Side-chain replacements in a minibinder against an Acinetobacter immunity protein

The target was an immunity protein 35 domain-containing protein from Acinetobacter gyllenbergii, possibly just one domain of it. Its site combined helices and strands with a loop rich in small and hydrophobic residues.

Target sequence: MKNISLDTAKEIIETKLTKISKESGEKCVIASIHELKDDRWIFGYNTEAFIKYNKISHCLAGNIPFFVSKTGELRHLTNDEYNSFLKKEN

Starting minibinder, 93 residues: NPPKTPDDLVLQLVQRLDRWIRERDLTPIYAIIRIKRVGPDGTFTLERKNTTDDRVEPITRAIEDILRELGAEISPPEDYSWDVKLPDQSPSN

Co-folded model of the target and the binder:
């Protein structure tokens, strides 16, 4: 079983963000990376306009972070996981 | 914390809409809440851009409910757009 690299995880997310960018009509970028144990990641994302240029009016709603497993499986955080993540950030 | 600017209202709306989605265990959606045609005295137009979700009506109603909870005056939606006035932006009559 091979663990993927962070660079590979970023590529997986960037491919997904290309699709989201087309659906929303706004360029989306990685906003944050939180590394978990055993080569697992949580990726936050939002529009480039919001992240790079502070254009609040372009902020996404419903952009629940992605989880990327050590083998490259991609999914959104579940509601429980996101709530737990928010509590730790507080 | 009533919103004092259109940006503040959008941030509070986004936060509450994210919670609304999580509470209903919905498949994540992607919506942009865009401010358009900023006018004087706390008036502006809001637009929701994301029409690929078959839950359009419940999401539209959620946005309207949240805007009213935040104290904004809104018009009925037209093509996912609202004319909005922030709370307490009017001079005394």

All structures and binding outcomes here were computed, and none was measured experimentally. Each step was compared with the reference, the best design up to then. The starting design had no reliable pose on the target.

Step 1 replaced N with P at position 1, Y with E at position 30 and A with L at position 31. The predicted effect was positive, and this became the reference. A defined pose emerged, with the binder's loop residue E30 lying against target I20 and Y45 and hydrogen bonding to Y45. Binder L31, in the first strand, rested on target A61 and paired with it backbone to backbone. P1 made no lasting contact, so the other two replacements seemed likelier causes, though none was tested alone.

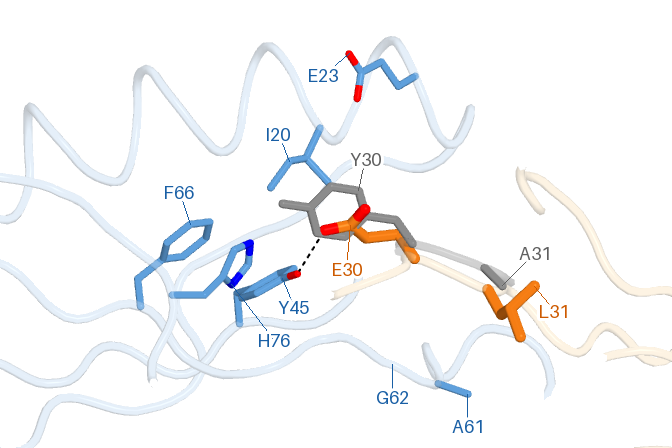
Y to E at position 30 and A to L at position 31 near target I20, Y45 and A61, with old side chains gray, new ones orange and target residues blue. The close-ups each come from a single predicted structure, whose polar contacts are dashed; the text goes by what most predictions agree on, which may be fewer bonds.

Step 2 tried V to E at position 14, R to K at position 22 and I to V at position 29. The predicted effect was strongly negative, and the pose became uncertain. In the binder's first helix, V14 had covered target A61, while R22 had lain on target Y82 and L86 and hydrogen bonded to N83. Binder I29 had paired with the backbone of target G62 and N63. A charge against A61 or the loss of arginine's flat end group could each have been costly.

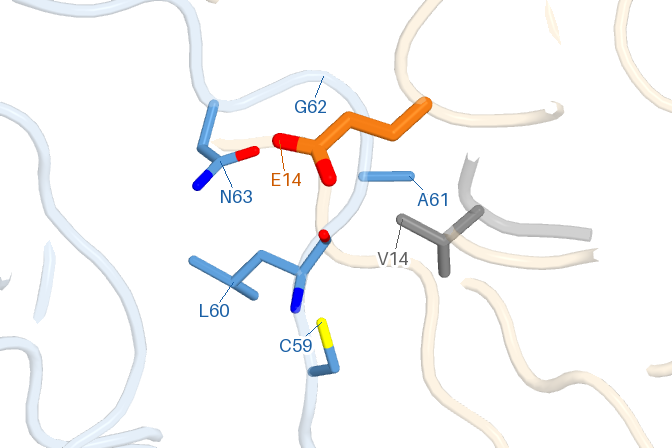
V to E at position 14, beside target L60, A61 and G62.

Step 3 combined D to E at position 7, I to V at position 29 and E to Q at position 30. The prediction was negative, with no dependable pose. Binder D7, in the first helix, had touched target I56, and E30 had bonded to target Y45. Glutamine accepts hydrogen bonds less strongly than glutamate, a possible cause that could not be separated from the other replacements.

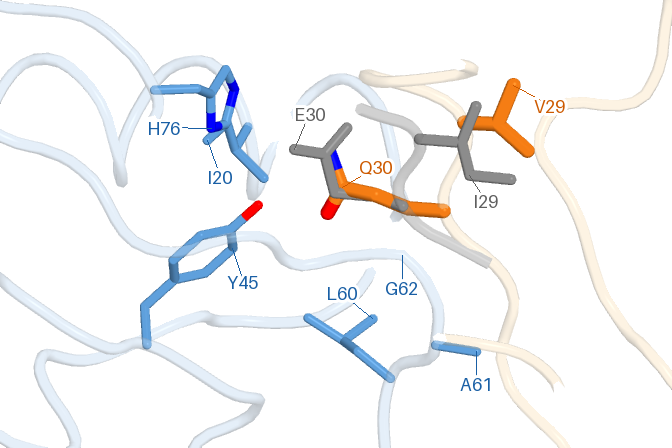
E to Q at position 30 and I to V at position 29, near target I20, Y45 and G62.

Step 4 changed only R to F at position 22. Its predicted effect was negative, and the binder no longer docked convincingly. Phenylalanine might cover target Y82 and L86, but it cannot supply arginine's hydrogen bond to N83, which suggested that hydrophobic bulk was not enough here.

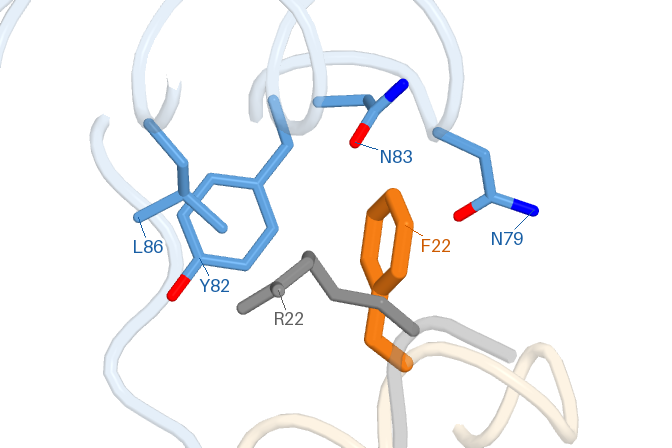
R to F at position 22, facing target Y82, N83 and L86.

Step 5 brought T to G at position 27, I to V at position 29, I to L at position 33 and V to A at position 56. Together they had a positive predicted effect and were carried forward. Binder V29 kept the backbone bonds to target G62 and N63 and now nestled against G62, so valine was evidently tolerated. G27 brushed target G62 and I64, where threonine had made no stable contact, and may have let the binder's loop settle closer. L33 only grazed target S57, A56 stayed out of contact, and binder V10 left target I56.

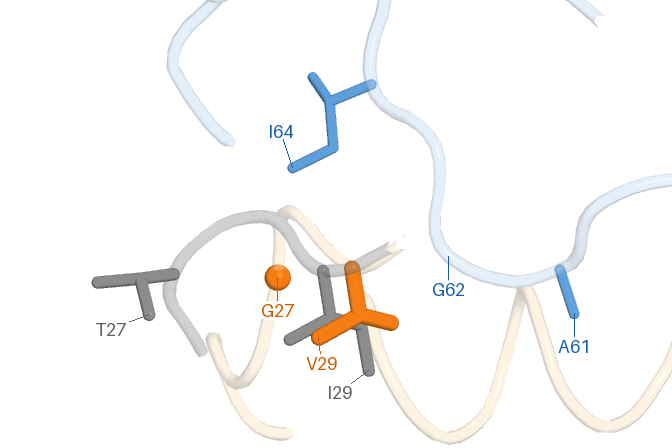
I to V at position 29 and T to G at position 27, near target A61, G62 and I64.

In step 6, R to Y at position 22, E to K at position 30 and L to F at position 31 gave a sharply negative prediction. No reliable pose remained. The replacements removed the binder side chains that bonded to target N83 and Y45, reversed the charge at position 30 and put a ring beside target A61. Any of these might have mattered.

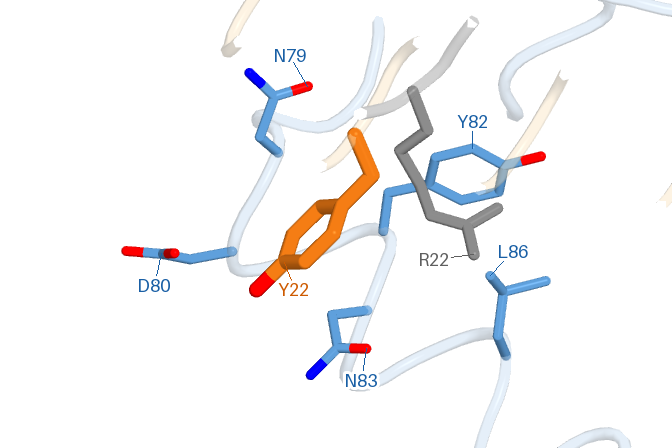
R to Y at position 22, near target N79, Y82, N83 and L86.

Step 7 was D to A at position 18, in the first helix. The predicted effect was negative. Aspartate had hydrogen bonded to the backbone of target G62, whereas alanine hardly reached that residue, and binder L17 also came off target A61. The exposed backbone of this target loop appeared to need a polar partner.

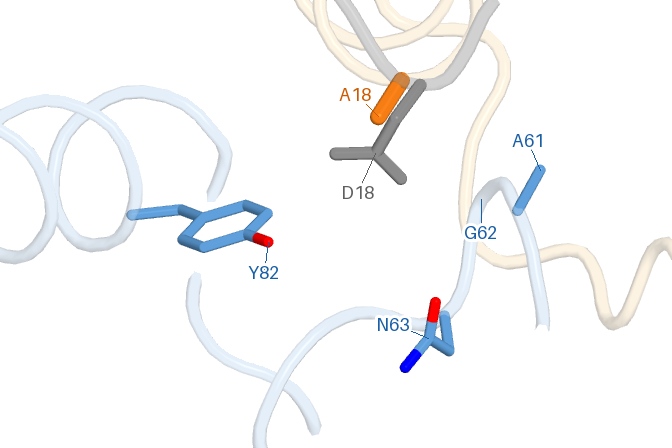
D to A at position 18, beside target G62 and N63.

Step 8 made G to D at position 27, I to L at position 32, L to E at position 33 and R to E at position 34. The prediction turned heavily negative and left the pose unresolved. In the binder's first strand, I32 had lain against target E26, H58 and L60, and R34 against H58. Added acids near target E26 may have been repelled, and aspartate may have restricted the loop at position 27.

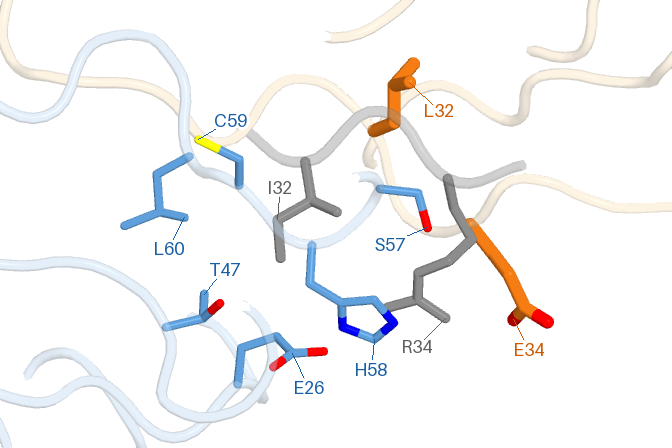
I to L at position 32 and R to E at position 34, laid onto the earlier design's pose near target E26, H58 and L60.

Step 9, P to A at position 77, had a positive predicted effect and gave a new reference. Neither residue, in the binder's third strand, made lasting contact with the target, so the contacts did not explain the gain. Alanine may simply have suited the strand better.

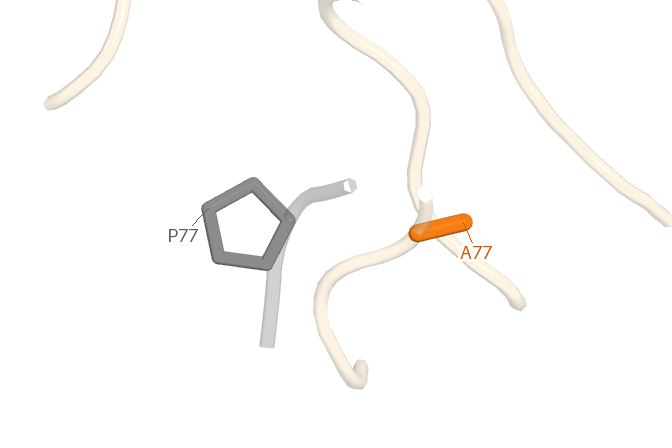
P to A at position 77, with the old binder laid onto the new pose and no target residue close enough to draw.

Step 10 paired L to Y at position 17 with D to L at position 18. The predicted effect was markedly negative, and the binder lost its defined placement. L17 had rested on target A61, and D18 had bonded to the G62 backbone. Leucine's side chain cannot make that bond, and tyrosine may have crowded the loop.

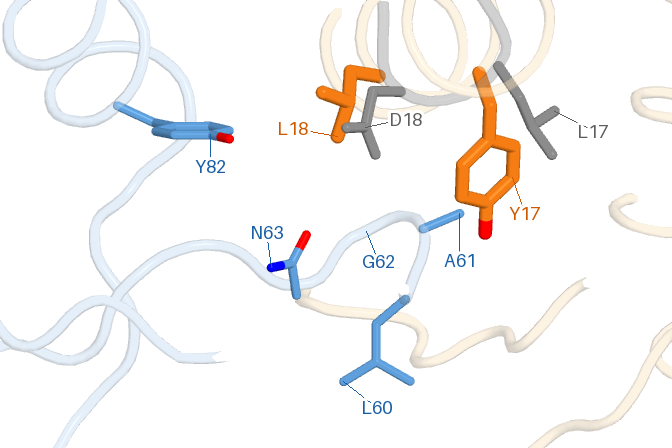
L to Y at position 17 and D to L at position 18, near target A61, G62 and Y82.

Step 11 introduced P to M at position 28, E to P at position 30 and R to K at position 34. A large negative effect was predicted, with no trustworthy pose. Binder P28 had sat against target I64 and H76, E30 had bonded to Y45, and R34 had formed a salt bridge with E26. Lysine kept the charge, but moving the proline probably reshaped the binder's loop, besides removing the Y45 bond.

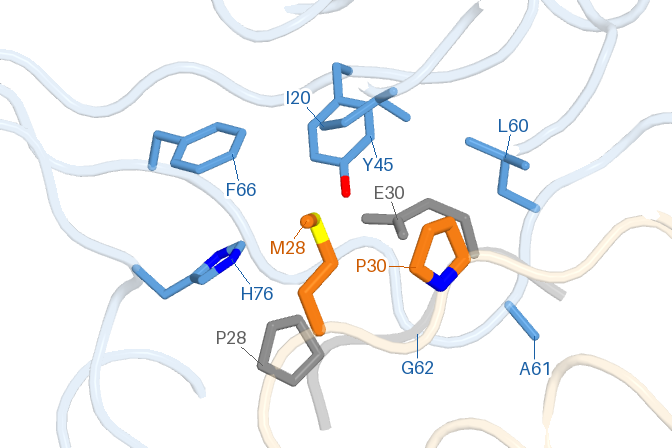
P to M at position 28 and E to P at position 30, near target I20, Y45 and H76.

For step 12, L to Q at position 11 and I to V at position 35, the predicted effect was negative. Binder Q11 skimmed target I56 as leucine had, and V35 lay against target S57 as isoleucine had. The contacts left the loss unexplained.

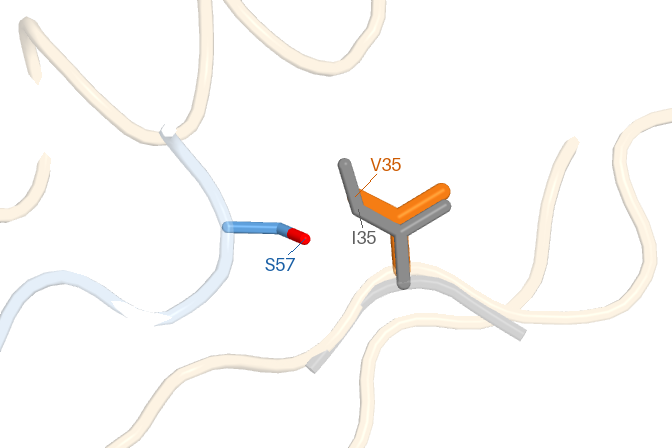
I to V at position 35, beside target S57.

Step 13 changed D to E at position 18 alone. The prediction was strongly negative. Yet glutamate kept the bond to the target G62 backbone and added one to Y82, so the contacts did not account for the result. The longer side chain may have fitted poorly between the binder's helix and the target's loop.

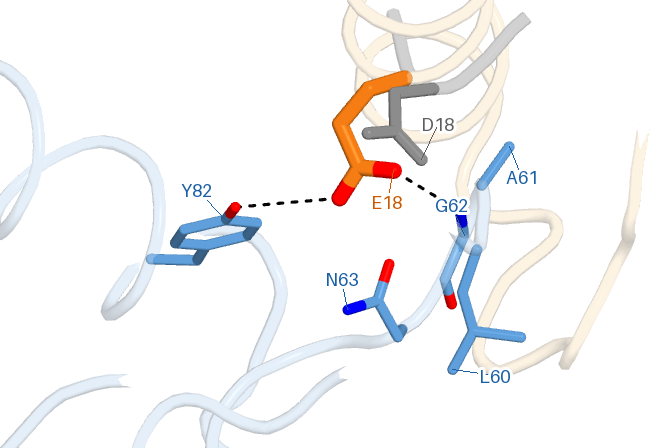
D to E at position 18, near target G62 and Y82.

Step 14 took V to A at position 10 and L to F at position 31. Their predicted effect was negative by a wide margin. Binder A10, in the first helix, scarcely reached target S57, on which valine had rested. F31 kept its backbone pairing and side-chain contact with target A61, but binder L17, R22 and V29 lost their packing against target A61, L86 and G62, respectively. The ring may have wedged the surfaces apart, although the smaller residue at position 10 could also have contributed.

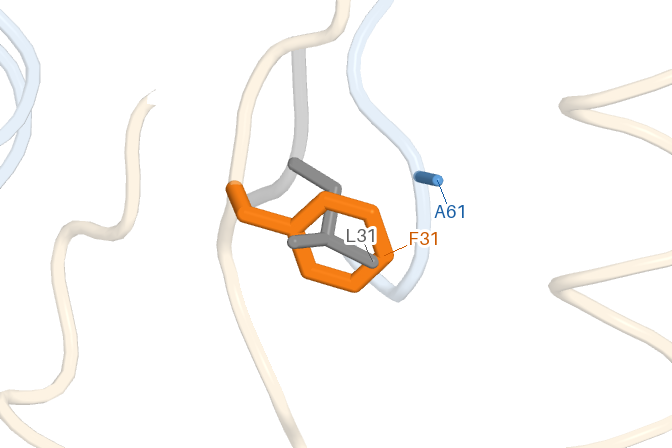
L to F at position 31, beside target A61.

Step 15 was R to L at position 48, in the binder's second strand. The predicted effect was positive, and the replacement was kept. Neither side chain held a contact with the target, but nearby binder N50 gained a hydrogen bond to the backbone of target S24, suggesting an indirect benefit.

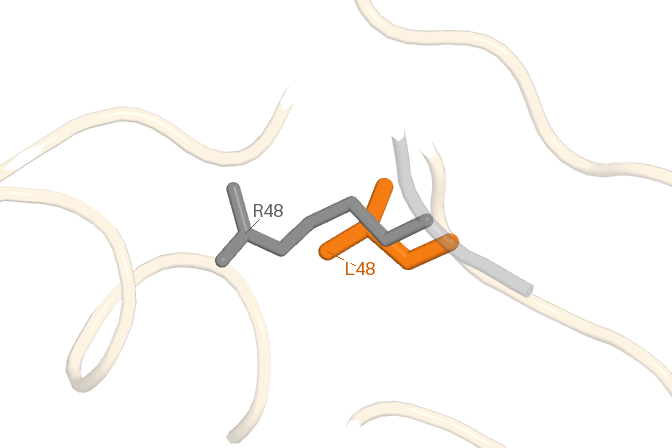
R to L at position 48, with no target residue close enough to draw.

Step 16 combined D to S at position 18 with V to Y at position 29. The prediction was positive, and the pair entered the reference. Binder S18 preserved the bond to the target G62 backbone, consistent with a need for a short polar group. Y29 retained the backbone pairing with target G62 and N63 and still lay on G62. The backbones of binder L33 and I35 gained bonds to target S57, while binder L17 and I21 drew away from target A61 and G62. Neither replacement could be credited alone.

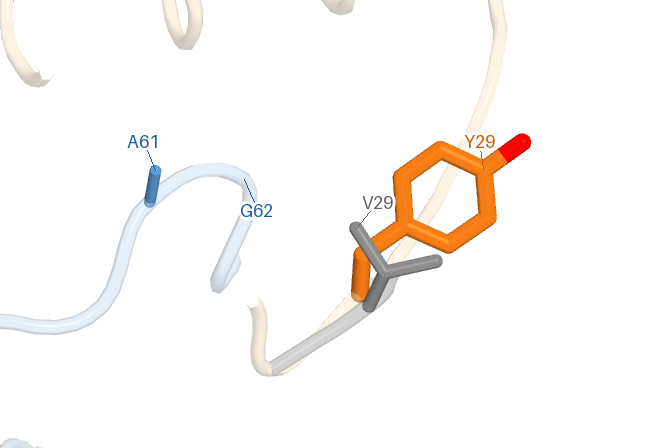
V to Y at position 29, beside target A61 and G62.

Step 17 tried Y to S at position 29, L to V at position 31 and R to Q at position 34. The predicted effect was severely negative. Binder S29 kept the backbone pairing and added a bond to the target A61 backbone, but no longer covered G62. V31 retained leucine's contacts, and binder L17 returned to A61. Q34 lost the salt bridge to target E26 and only brushed S57 and H58, while the bonds from binder L33 and I35 to S57 disappeared. This end of the strand had probably loosened.

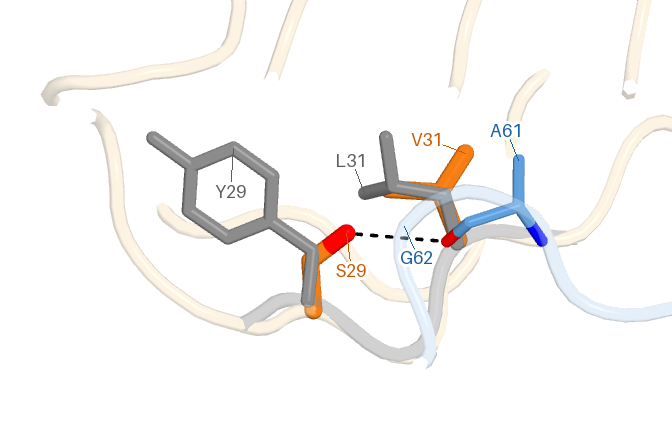
Y to S at position 29 and L to V at position 31, near target A61 and G62.

The best design overall came from step 16 and also held the changes kept from steps 1, 5, 9 and 15. It had a confident modelled interface and was predicted to bind far better than the start.

Final sequence: PPPKTPDDLVLQLVQRLSRWIRERDLGPYELILRIKRVGPDGTFTLELKNTTDDRAEPITRAIEDILRELGAEISPAEDYSWDVKLPDQSPSN

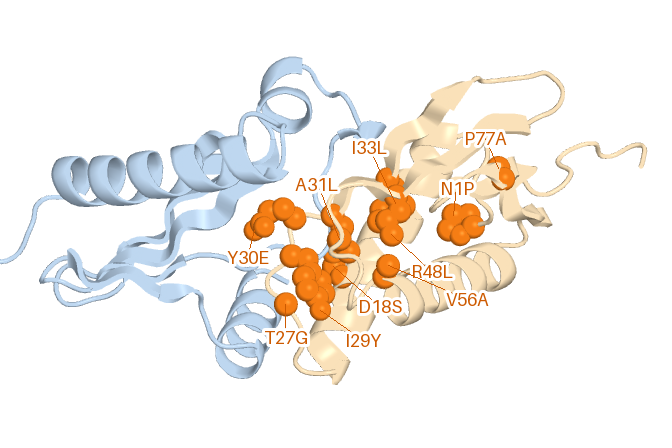
The final complex, with the target pale blue, the binder pale orange and side chains that differ from the start as orange spheres.

The predictions favored a binder that paired its backbone, at positions 29 and 31, with target A61, G62 and N63, and continued along the strand to bond with S57. Around this pairing, they favored aliphatic V14 and L31 over target A61, P28 against I64 and H76, and I32 against L60. The preferred polar residues were a short serine or aspartate at position 18 for the G62 backbone, R22 for N83 and the Y82 and L86 surface, E30 for Y45, and R34 for E26.

The clearest things to avoid, each tested alone, were alanine or glutamate at position 18 and phenylalanine at position 22. Predictions for combined replacements also argued, less firmly, against a charge at position 14, a ring at position 31, and giving up the acid at position 30 or the arginine at position 34.